The target is a YraN family protein from Litorivivens sp., possibly a single domain of it: MARKVRIISRNFRSRFGEIDLIGYHRQELVFFEVRFRRHQHYGGAAMSVDRRKQQRLLKTAQFYLTANPDAQTKPCRFDVLAITLDNSQLEYTWYKAAFTATDIYPDAF

The starting binder is a nanobody, numbered sequentially along its chain: EVQLVESGGGLVQAGESLRLSCAASGSLSNVDYVGWYRQPPGKQREGVAAIFGEGPRFYAESVKGRFAISKANAKNTVYLQMNSLRPEDTAVYYCKVRRGSSKYWGQGTQVTVSS

The structures and outcomes below are model predictions, not experimental measurements.

## Trial 1

Pro56 to Ser and Phe58 to Tyr were evaluated together, and the predicted effect on binding was unfavorable. In the starting design, these CDR2 residues covered a largely nonpolar patch: Pro56 touched target Leu58, Ala61, Gln62, Leu65 and Cys76, and Phe58 touched target Cys76, Phe78, Ala101 and Phe109. Both mutations added hydroxyls, which are costly to bury without a partner, but the variant had no reliable pose in which to check that explanation. The starting design remained the reference, the best design so far.

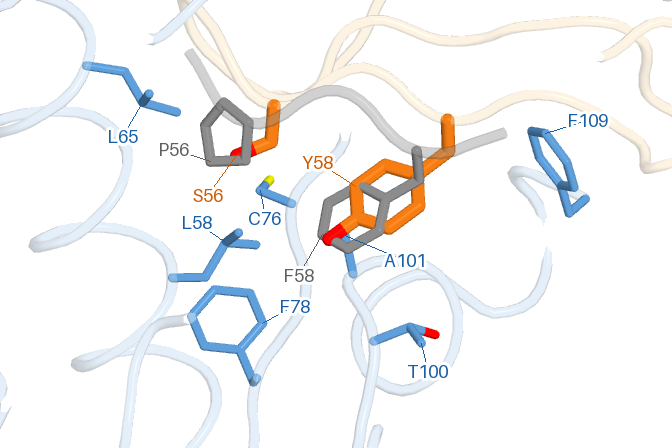
Pro56 to Ser and Phe58 to Tyr near target Leu58, Leu65, Cys76, Phe78 and Phe109, with old side chains gray, new ones orange and target residues blue. Each close-up shows one of several predicted models, with close polar atoms joined by dashes; the description keeps to bonds found in a majority of the models.

## Trial 2

The predicted binding verdict on Gly55 to Val was that it worsened. Gly55, in CDR2, had only grazed target Gln62 and Leu65. Valine branches close to the backbone and may have strained the loop, although the variant could not be placed with confidence.

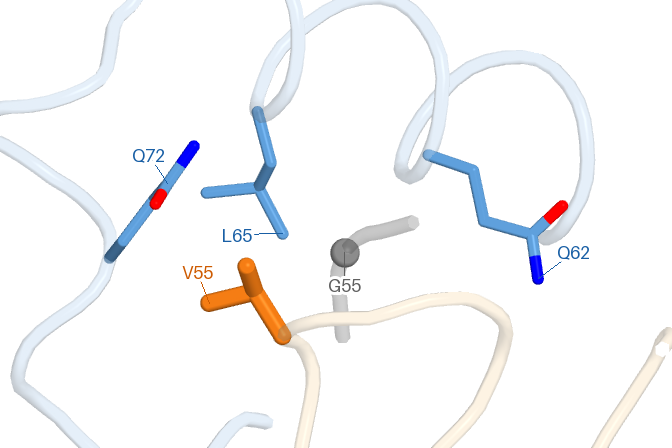
Gly55 to Val, with target Gln62, Leu65 and Gln72.

## Trial 3

Next came Gly53 to Ala, which tended to weaken binding in the model. This CDR2 glycine had made only glancing contact with target Gln62. No dependable pose emerged, and the contacts did not explain why one added methyl group mattered.

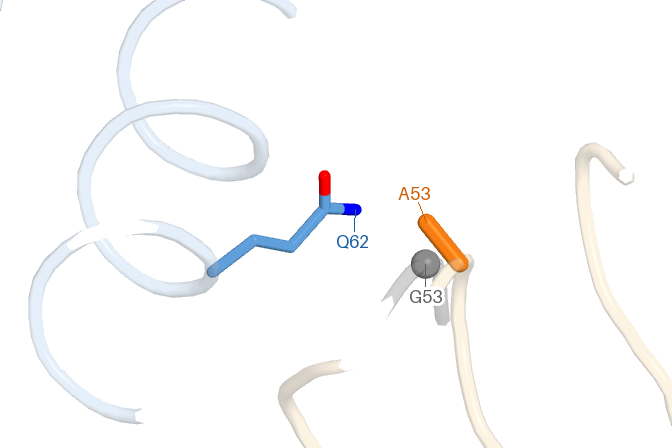
Gly53 to Ala beside target Gln62.

## Trial 4

The variant with Ala50 to Trp and Phe58 to Gln showed a loss in predicted affinity. Both original CDR2 residues had rested against target Phe109. Tryptophan may have crowded the space that alanine filled, or polar glutamine may have been a poor substitute for a buried ring. The complex was too uncertain to tell.

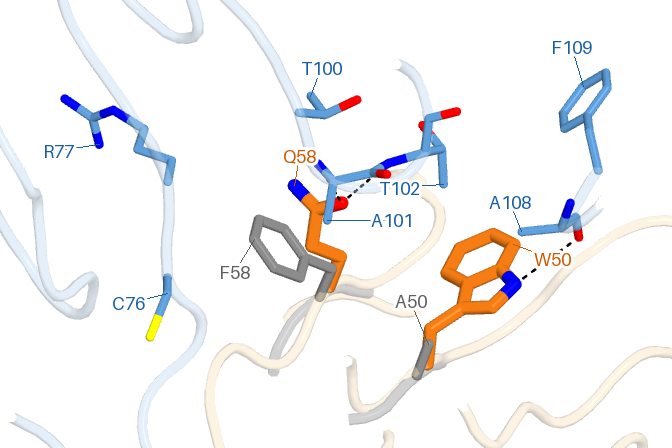
Ala50 to Trp and Phe58 to Gln, with target Cys76, Ala101, Ala108 and Phe109.

## Trial 5

Phe52 to Leu with Gly55 to Tyr gave a greatly improved binder by prediction, and became the reference. At CDR2 position 52, leucine kept the contacts with target Leu58, Ala101 and Tyr105 while exchanging Ala108 for Ile104. Tyr55 reached across target Leu65, Thr66 and Gln72, supplying a broad packing surface where glycine had offered almost none.

The neighbors adjusted too. The binder's Glu54 settled against target Gln62 and hydrogen-bonded to it through its own backbone. Binder Pro56 lost target Ala61 and Cys76, and binder Arg57 moved its packing from target Gln72 to Thr73. Better coverage of the target's helical surface plausibly drove the gain, but this trial could not divide the credit between the mutations.

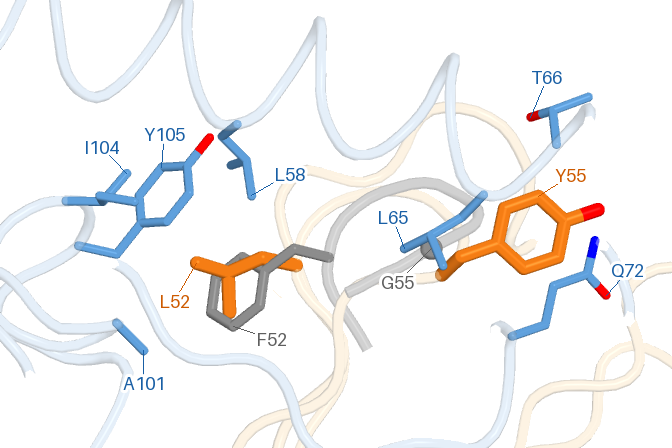
Phe52 to Leu and Gly55 to Tyr among target Leu58, Leu65, Thr66, Gln72, Ile104 and Tyr105.

## Trial 6

Arg57 to His was assessed next, and the computed call was unfavorable. Histidine preserved this CDR2 position's hydrogen bond to the backbone of target Gln72, its packing with Thr73 and its backbone pairing with Cys76. The differences lay nearby: binder Leu52 lost target Ile104, and target Gln62 exchanged its contacts with binder Glu54 for ones with Leu52 and Tyr55. A shift in the loop may therefore have caused the loss.

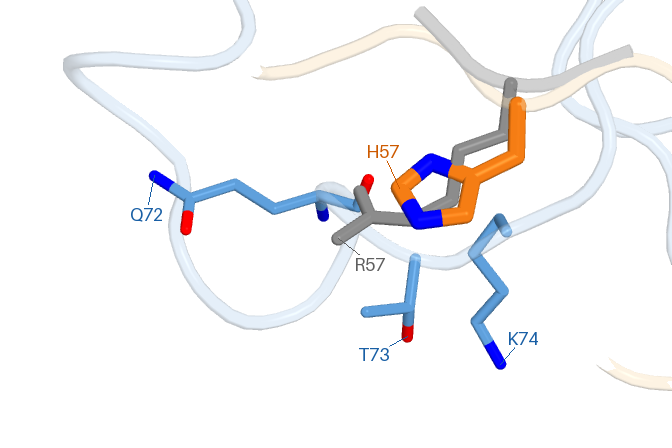
Arg57 to His, with target Gln72, Thr73 and Lys74.

## Trial 7

For Phe58 to Lys, the modelled verdict was much worse binding. The ring had been seated among target Cys76, Phe78, Ala101 and Phe109, and without it no convincing pose was found. This mutation came alone, so the loss belonged to position 58. Replacing a flat hydrophobic group with a flexible, charged one probably sacrificed packing and imposed a cost for stripping water from the charge.

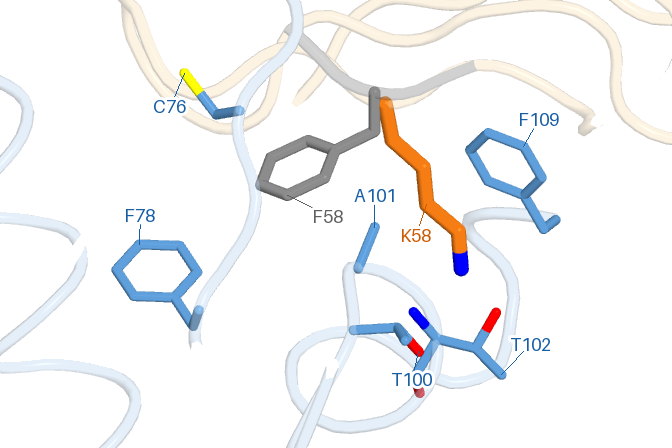
Phe58 to Lys overlaid on the reference pose, with target Cys76, Phe78, Ala101 and Phe109.

## Trial 8

Tyr33 to Val, combined with Leu52 to Phe, tended to reduce predicted binding. Tyr33, in CDR1, had lain against target Tyr105, Asp107 and Ala108, hydrogen-bonding to both the backbone and side chain of Asp107. Valine, short and without a hydroxyl, kept only Tyr105, a target residue that binder Asp32 no longer touched. Phe52 lost target Ile104. New hydrogen bonds from the binder's CDR2 to target Gln62 and Gln72 apparently did not compensate, and either mutation could have been responsible.

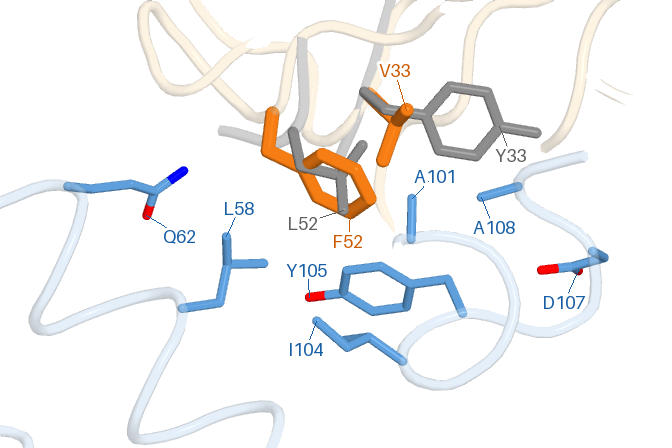
Tyr33 to Val and Leu52 to Phe, with target Leu58, Ile104, Tyr105, Asp107 and Ala108.

## Trial 9

Tyr33 to Phe with Pro56 to Ser yielded a binder predicted to be severely impaired. Phenylalanine kept the ring but lacked the hydroxyl available for bonding to target Asp107. Serine put a small polar group where proline had met target Leu58, Gln62 and Leu65. Either could have hurt, and no trustworthy structure emerged to distinguish them.

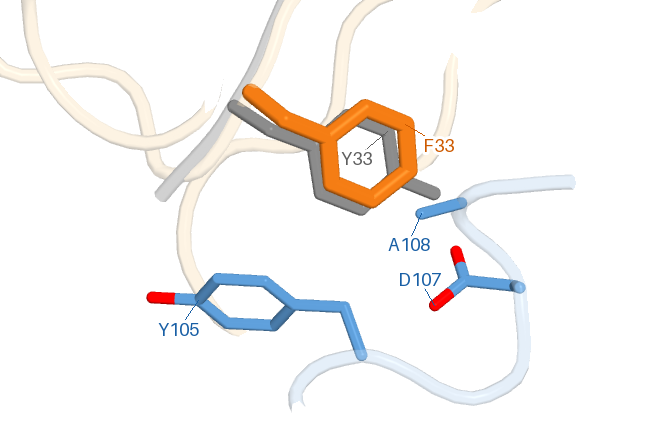
Tyr33 to Phe, with target Tyr105, Asp107 and Ala108.

## Trial 10

Gly53 to Leu was evaluated alone, and the prediction was strongly favorable, making it the new reference. Where glycine had just brushed target Gln62, leucine nestled against Leu58, Lys59 and Gln62 on the target's helix. The backbone of binder Tyr55 also gained a hydrogen bond to target Gln62.

Lysine and glutamine have polar tips, but their carbon stems can support hydrophobic packing. Leucine may have been long enough to exploit this, whereas alanine in trial 3 was not. Alanine was tried before the mutations at 52 and 55, however, so the surrounding loop also differed.

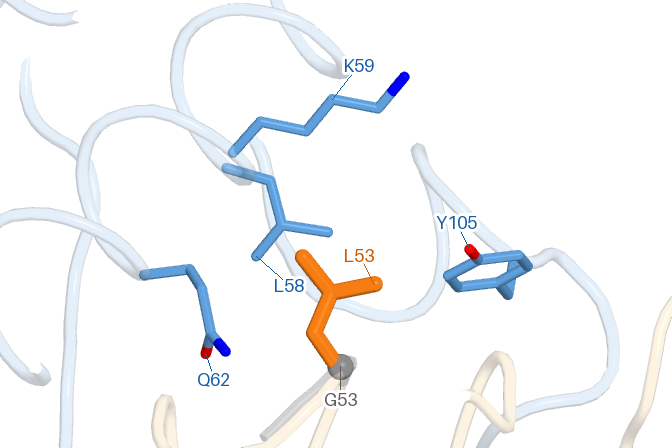
Gly53 to Leu, with target Leu58, Lys59, Gln62 and Tyr105.

## Trial 11

With Tyr33 to Arg and Tyr55 to Phe, the computed verdict was sharply worsened binding. Arginine might seem a natural partner for target Asp107, but it gave up the ring that had contacted target Tyr105 and Ala108. Phenylalanine removed the hydroxyl from the side chain lying over target Leu65, Thr66 and Gln72. The pose was unresolved, leaving each mutation's share unknown.

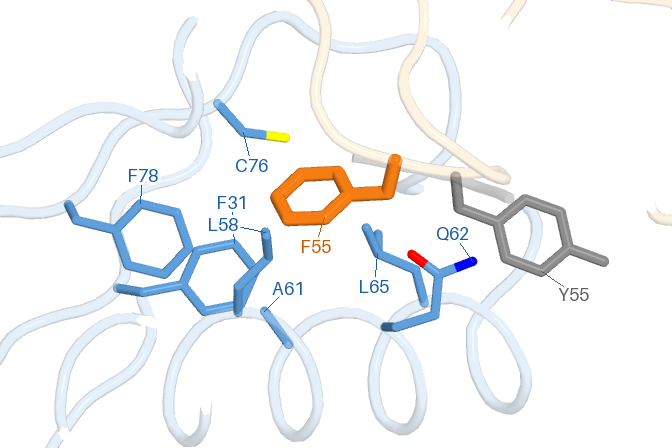
Tyr55 to Phe, with target Leu58, Ala61, Gln62 and Leu65.

## Trial 12

Leu52 to Phe, now on its own, tended to worsen modelled binding. Both side chains touched target Leu58, Ala101 and Tyr105, but phenylalanine traded Ile104 for Ala108, reversing the exchange in trial 5. This isolated a preference for leucine in the current loop. Its branched shape probably fitted against target Ile104 better than a larger, flat ring could.

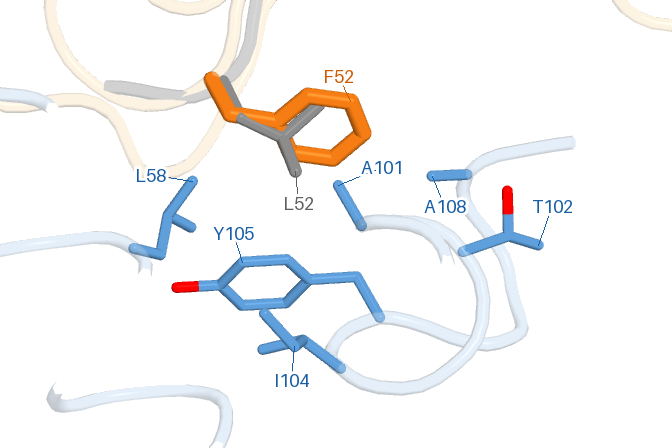
Leu52 to Phe among target Leu58, Ala101, Ile104, Tyr105 and Ala108.

## Trial 13

The variant carrying Tyr33 to Ser and Tyr55 to Trp showed a large loss in computed affinity and no credible pose. Serine retained a hydroxyl but probably lacked the reach to bond with target Asp107 as tyrosine had. Tryptophan may have been too broad for the site beside target Leu65, Thr66 and Gln72. Neither explanation was tested separately.

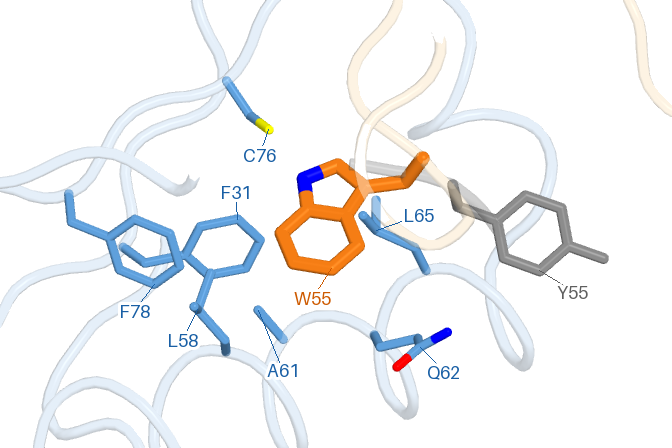
Tyr55 to Trp, with target Leu58, Gln62, Leu65 and Phe78.

## Trial 14

Lys103 to Ser produced a roughly equivalent binder by prediction, and the reference was kept. This CDR3 position exchanged a salt bridge with target Asp107 for a hydrogen bond to the same residue, while binder Arg98 gained packing against that aspartate. With the binder's Lys96 and Arg98 already supplying positive charge there, the charge at 103 appeared dispensable.

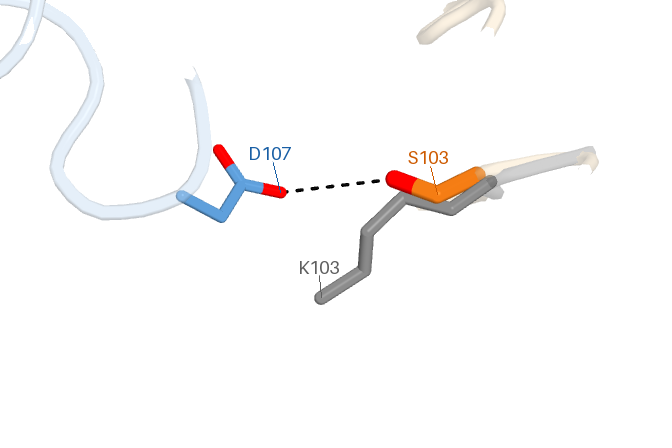
Lys103 to Ser beside target Asp107.

## Trial 15

Tyr55 to Arg and Tyr59 to Phe were assessed together, and the predicted effect was strongly unfavorable. Arginine replaced the ring over target Leu65, Thr66 and Gln72 with a flexible, charged chain. Tyr59, also in CDR2, had leaned on target Pro75, something phenylalanine could in principle do as well. That made position 55 the likelier cause, though the paired mutations and uncertain pose left the question open.

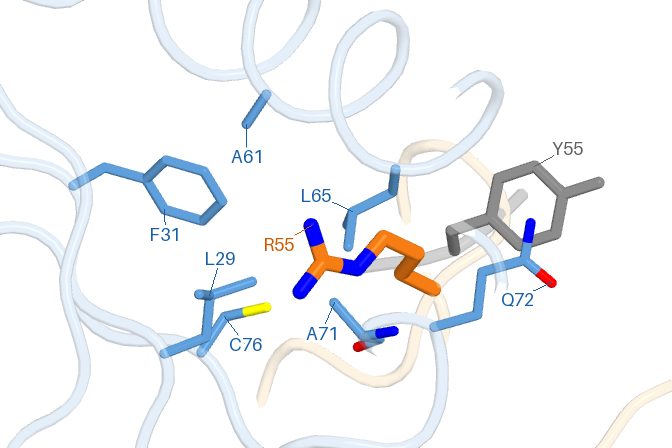
Tyr55 to Arg overlaid on the reference pose, with target Ala61, Leu65, Gln72 and Cys76.

## Trial 16

For Glu54 to Asp with Arg98 to Lys, predicted binding held about steady, and the reference stayed. Asp54 lost the packing against target Gln62 but kept the backbone hydrogen bond, which needs no particular side chain. In CDR3, Arg98 had contacted target Tyr105 and formed a salt bridge with Asp107, whereas lysine only skimmed them. Binder Lys96 lost its salt bridge to that aspartate too. The small effect suggested that these ion pairs contributed little, perhaps because water competes well for such charges.

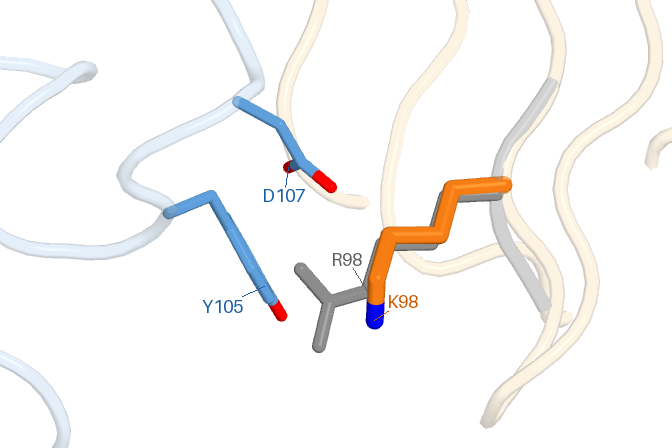
Arg98 to Lys, with target Tyr105 and Asp107.

## Trial 17

Leu52 to Val together with Tyr55 to Leu weakened predicted binding greatly. Both mutations kept hydrophobic character but shortened the side chain. Valine may have fallen short of target Ile104 and its neighbors, and leucine may have covered less of target Leu65, Thr66 and Gln72. With no well-defined pose, these remained inferences.

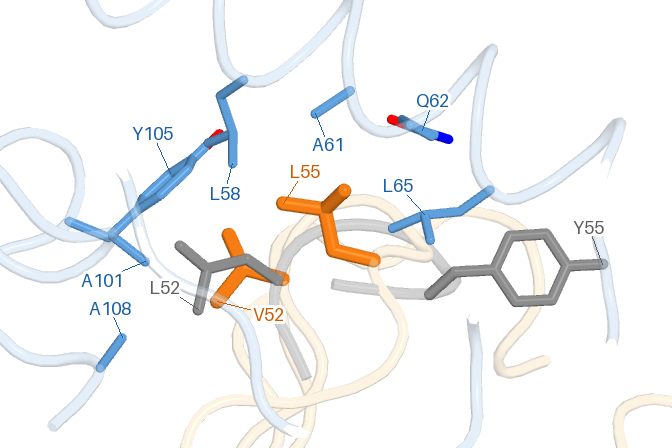
Leu52 to Val and Tyr55 to Leu, with target Leu58, Gln62, Leu65, Ala101 and Tyr105.

## Trial 18

The variant with Pro56 to Val and Arg57 to Lys showed a gain in predicted affinity and became the reference. Val56 kept target Leu58 and Gln62, gave up Leu65, and reached Ala61, Cys76 and Phe78. Lys57 no longer touched target Thr73 but preserved the hydrogen bond to the Gln72 backbone and the backbone pairing with Cys76. Nearby, binder Phe58 exchanged target Cys76 for Thr100. Valine plausibly filled the nonpolar space between the target's helix and strand more fully, although the two mutations were not separated.

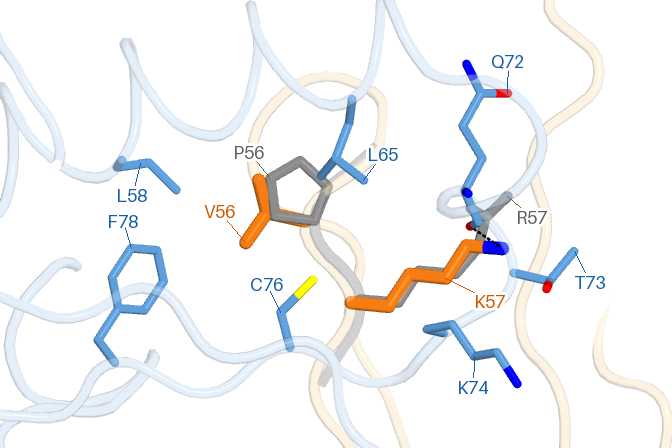
Pro56 to Val and Arg57 to Lys, with target Leu58, Leu65, Gln72, Thr73, Cys76 and Phe78.

## The final design and what the target wants

The design from trial 18 was the best overall, with a confidently modelled interface and far better predicted binding than the start. It carried Phe52 to Leu, Gly53 to Leu, Gly55 to Tyr, Pro56 to Val and Arg57 to Lys, all in CDR2.

Final sequence: EVQLVESGGGLVQAGESLRLSCAASGSLSNVDYVGWYRQPPGKQREGVAAILLEYVKFYAESVKGRFAISKANAKNTVYLQMNSLRPEDTAVYYCKVRRGSSKYWGQGTQVTVSS

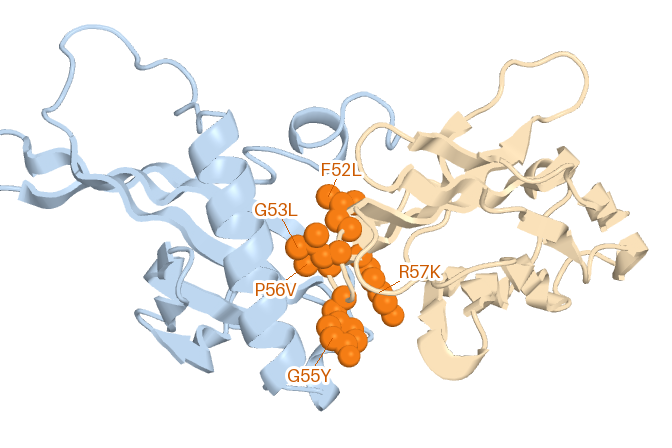
The final complex, with the target pale blue, the binder pale orange and side chains that differ from the start as orange spheres.

The predictions favored a CDR2 that covered the target's helix and adjoining hydrophobic patch with well-fitted side chains. That meant leucine at 52 against target Ile104, leucine at 53 against target Leu58, Lys59 and Gln62, and tyrosine at 55 over target Leu65, Thr66 and Gln72. Valine at 56 and phenylalanine at 58 both met target Phe78, while lysine or arginine at 57 accompanied the backbone pairing with target Cys76.

Around target Asp107, the predictions favored keeping binder Tyr33, with its ring and hydrogen bonds, although it was never mutated alone. Individual salt bridges from CDR3 appeared more negotiable.

The clearest things to avoid were lysine at 58, histidine at 57 and a return to phenylalanine at 52, along with alanine at 53 or valine at 55 in the starting loop. Paired mutations also cautioned against serine at 56, other polar groups at 58, bulk at 50 and any replacement of Tyr55. Hydrophobicity alone was not enough: the favored side chains also had the length and shape to reach their particular part of the target.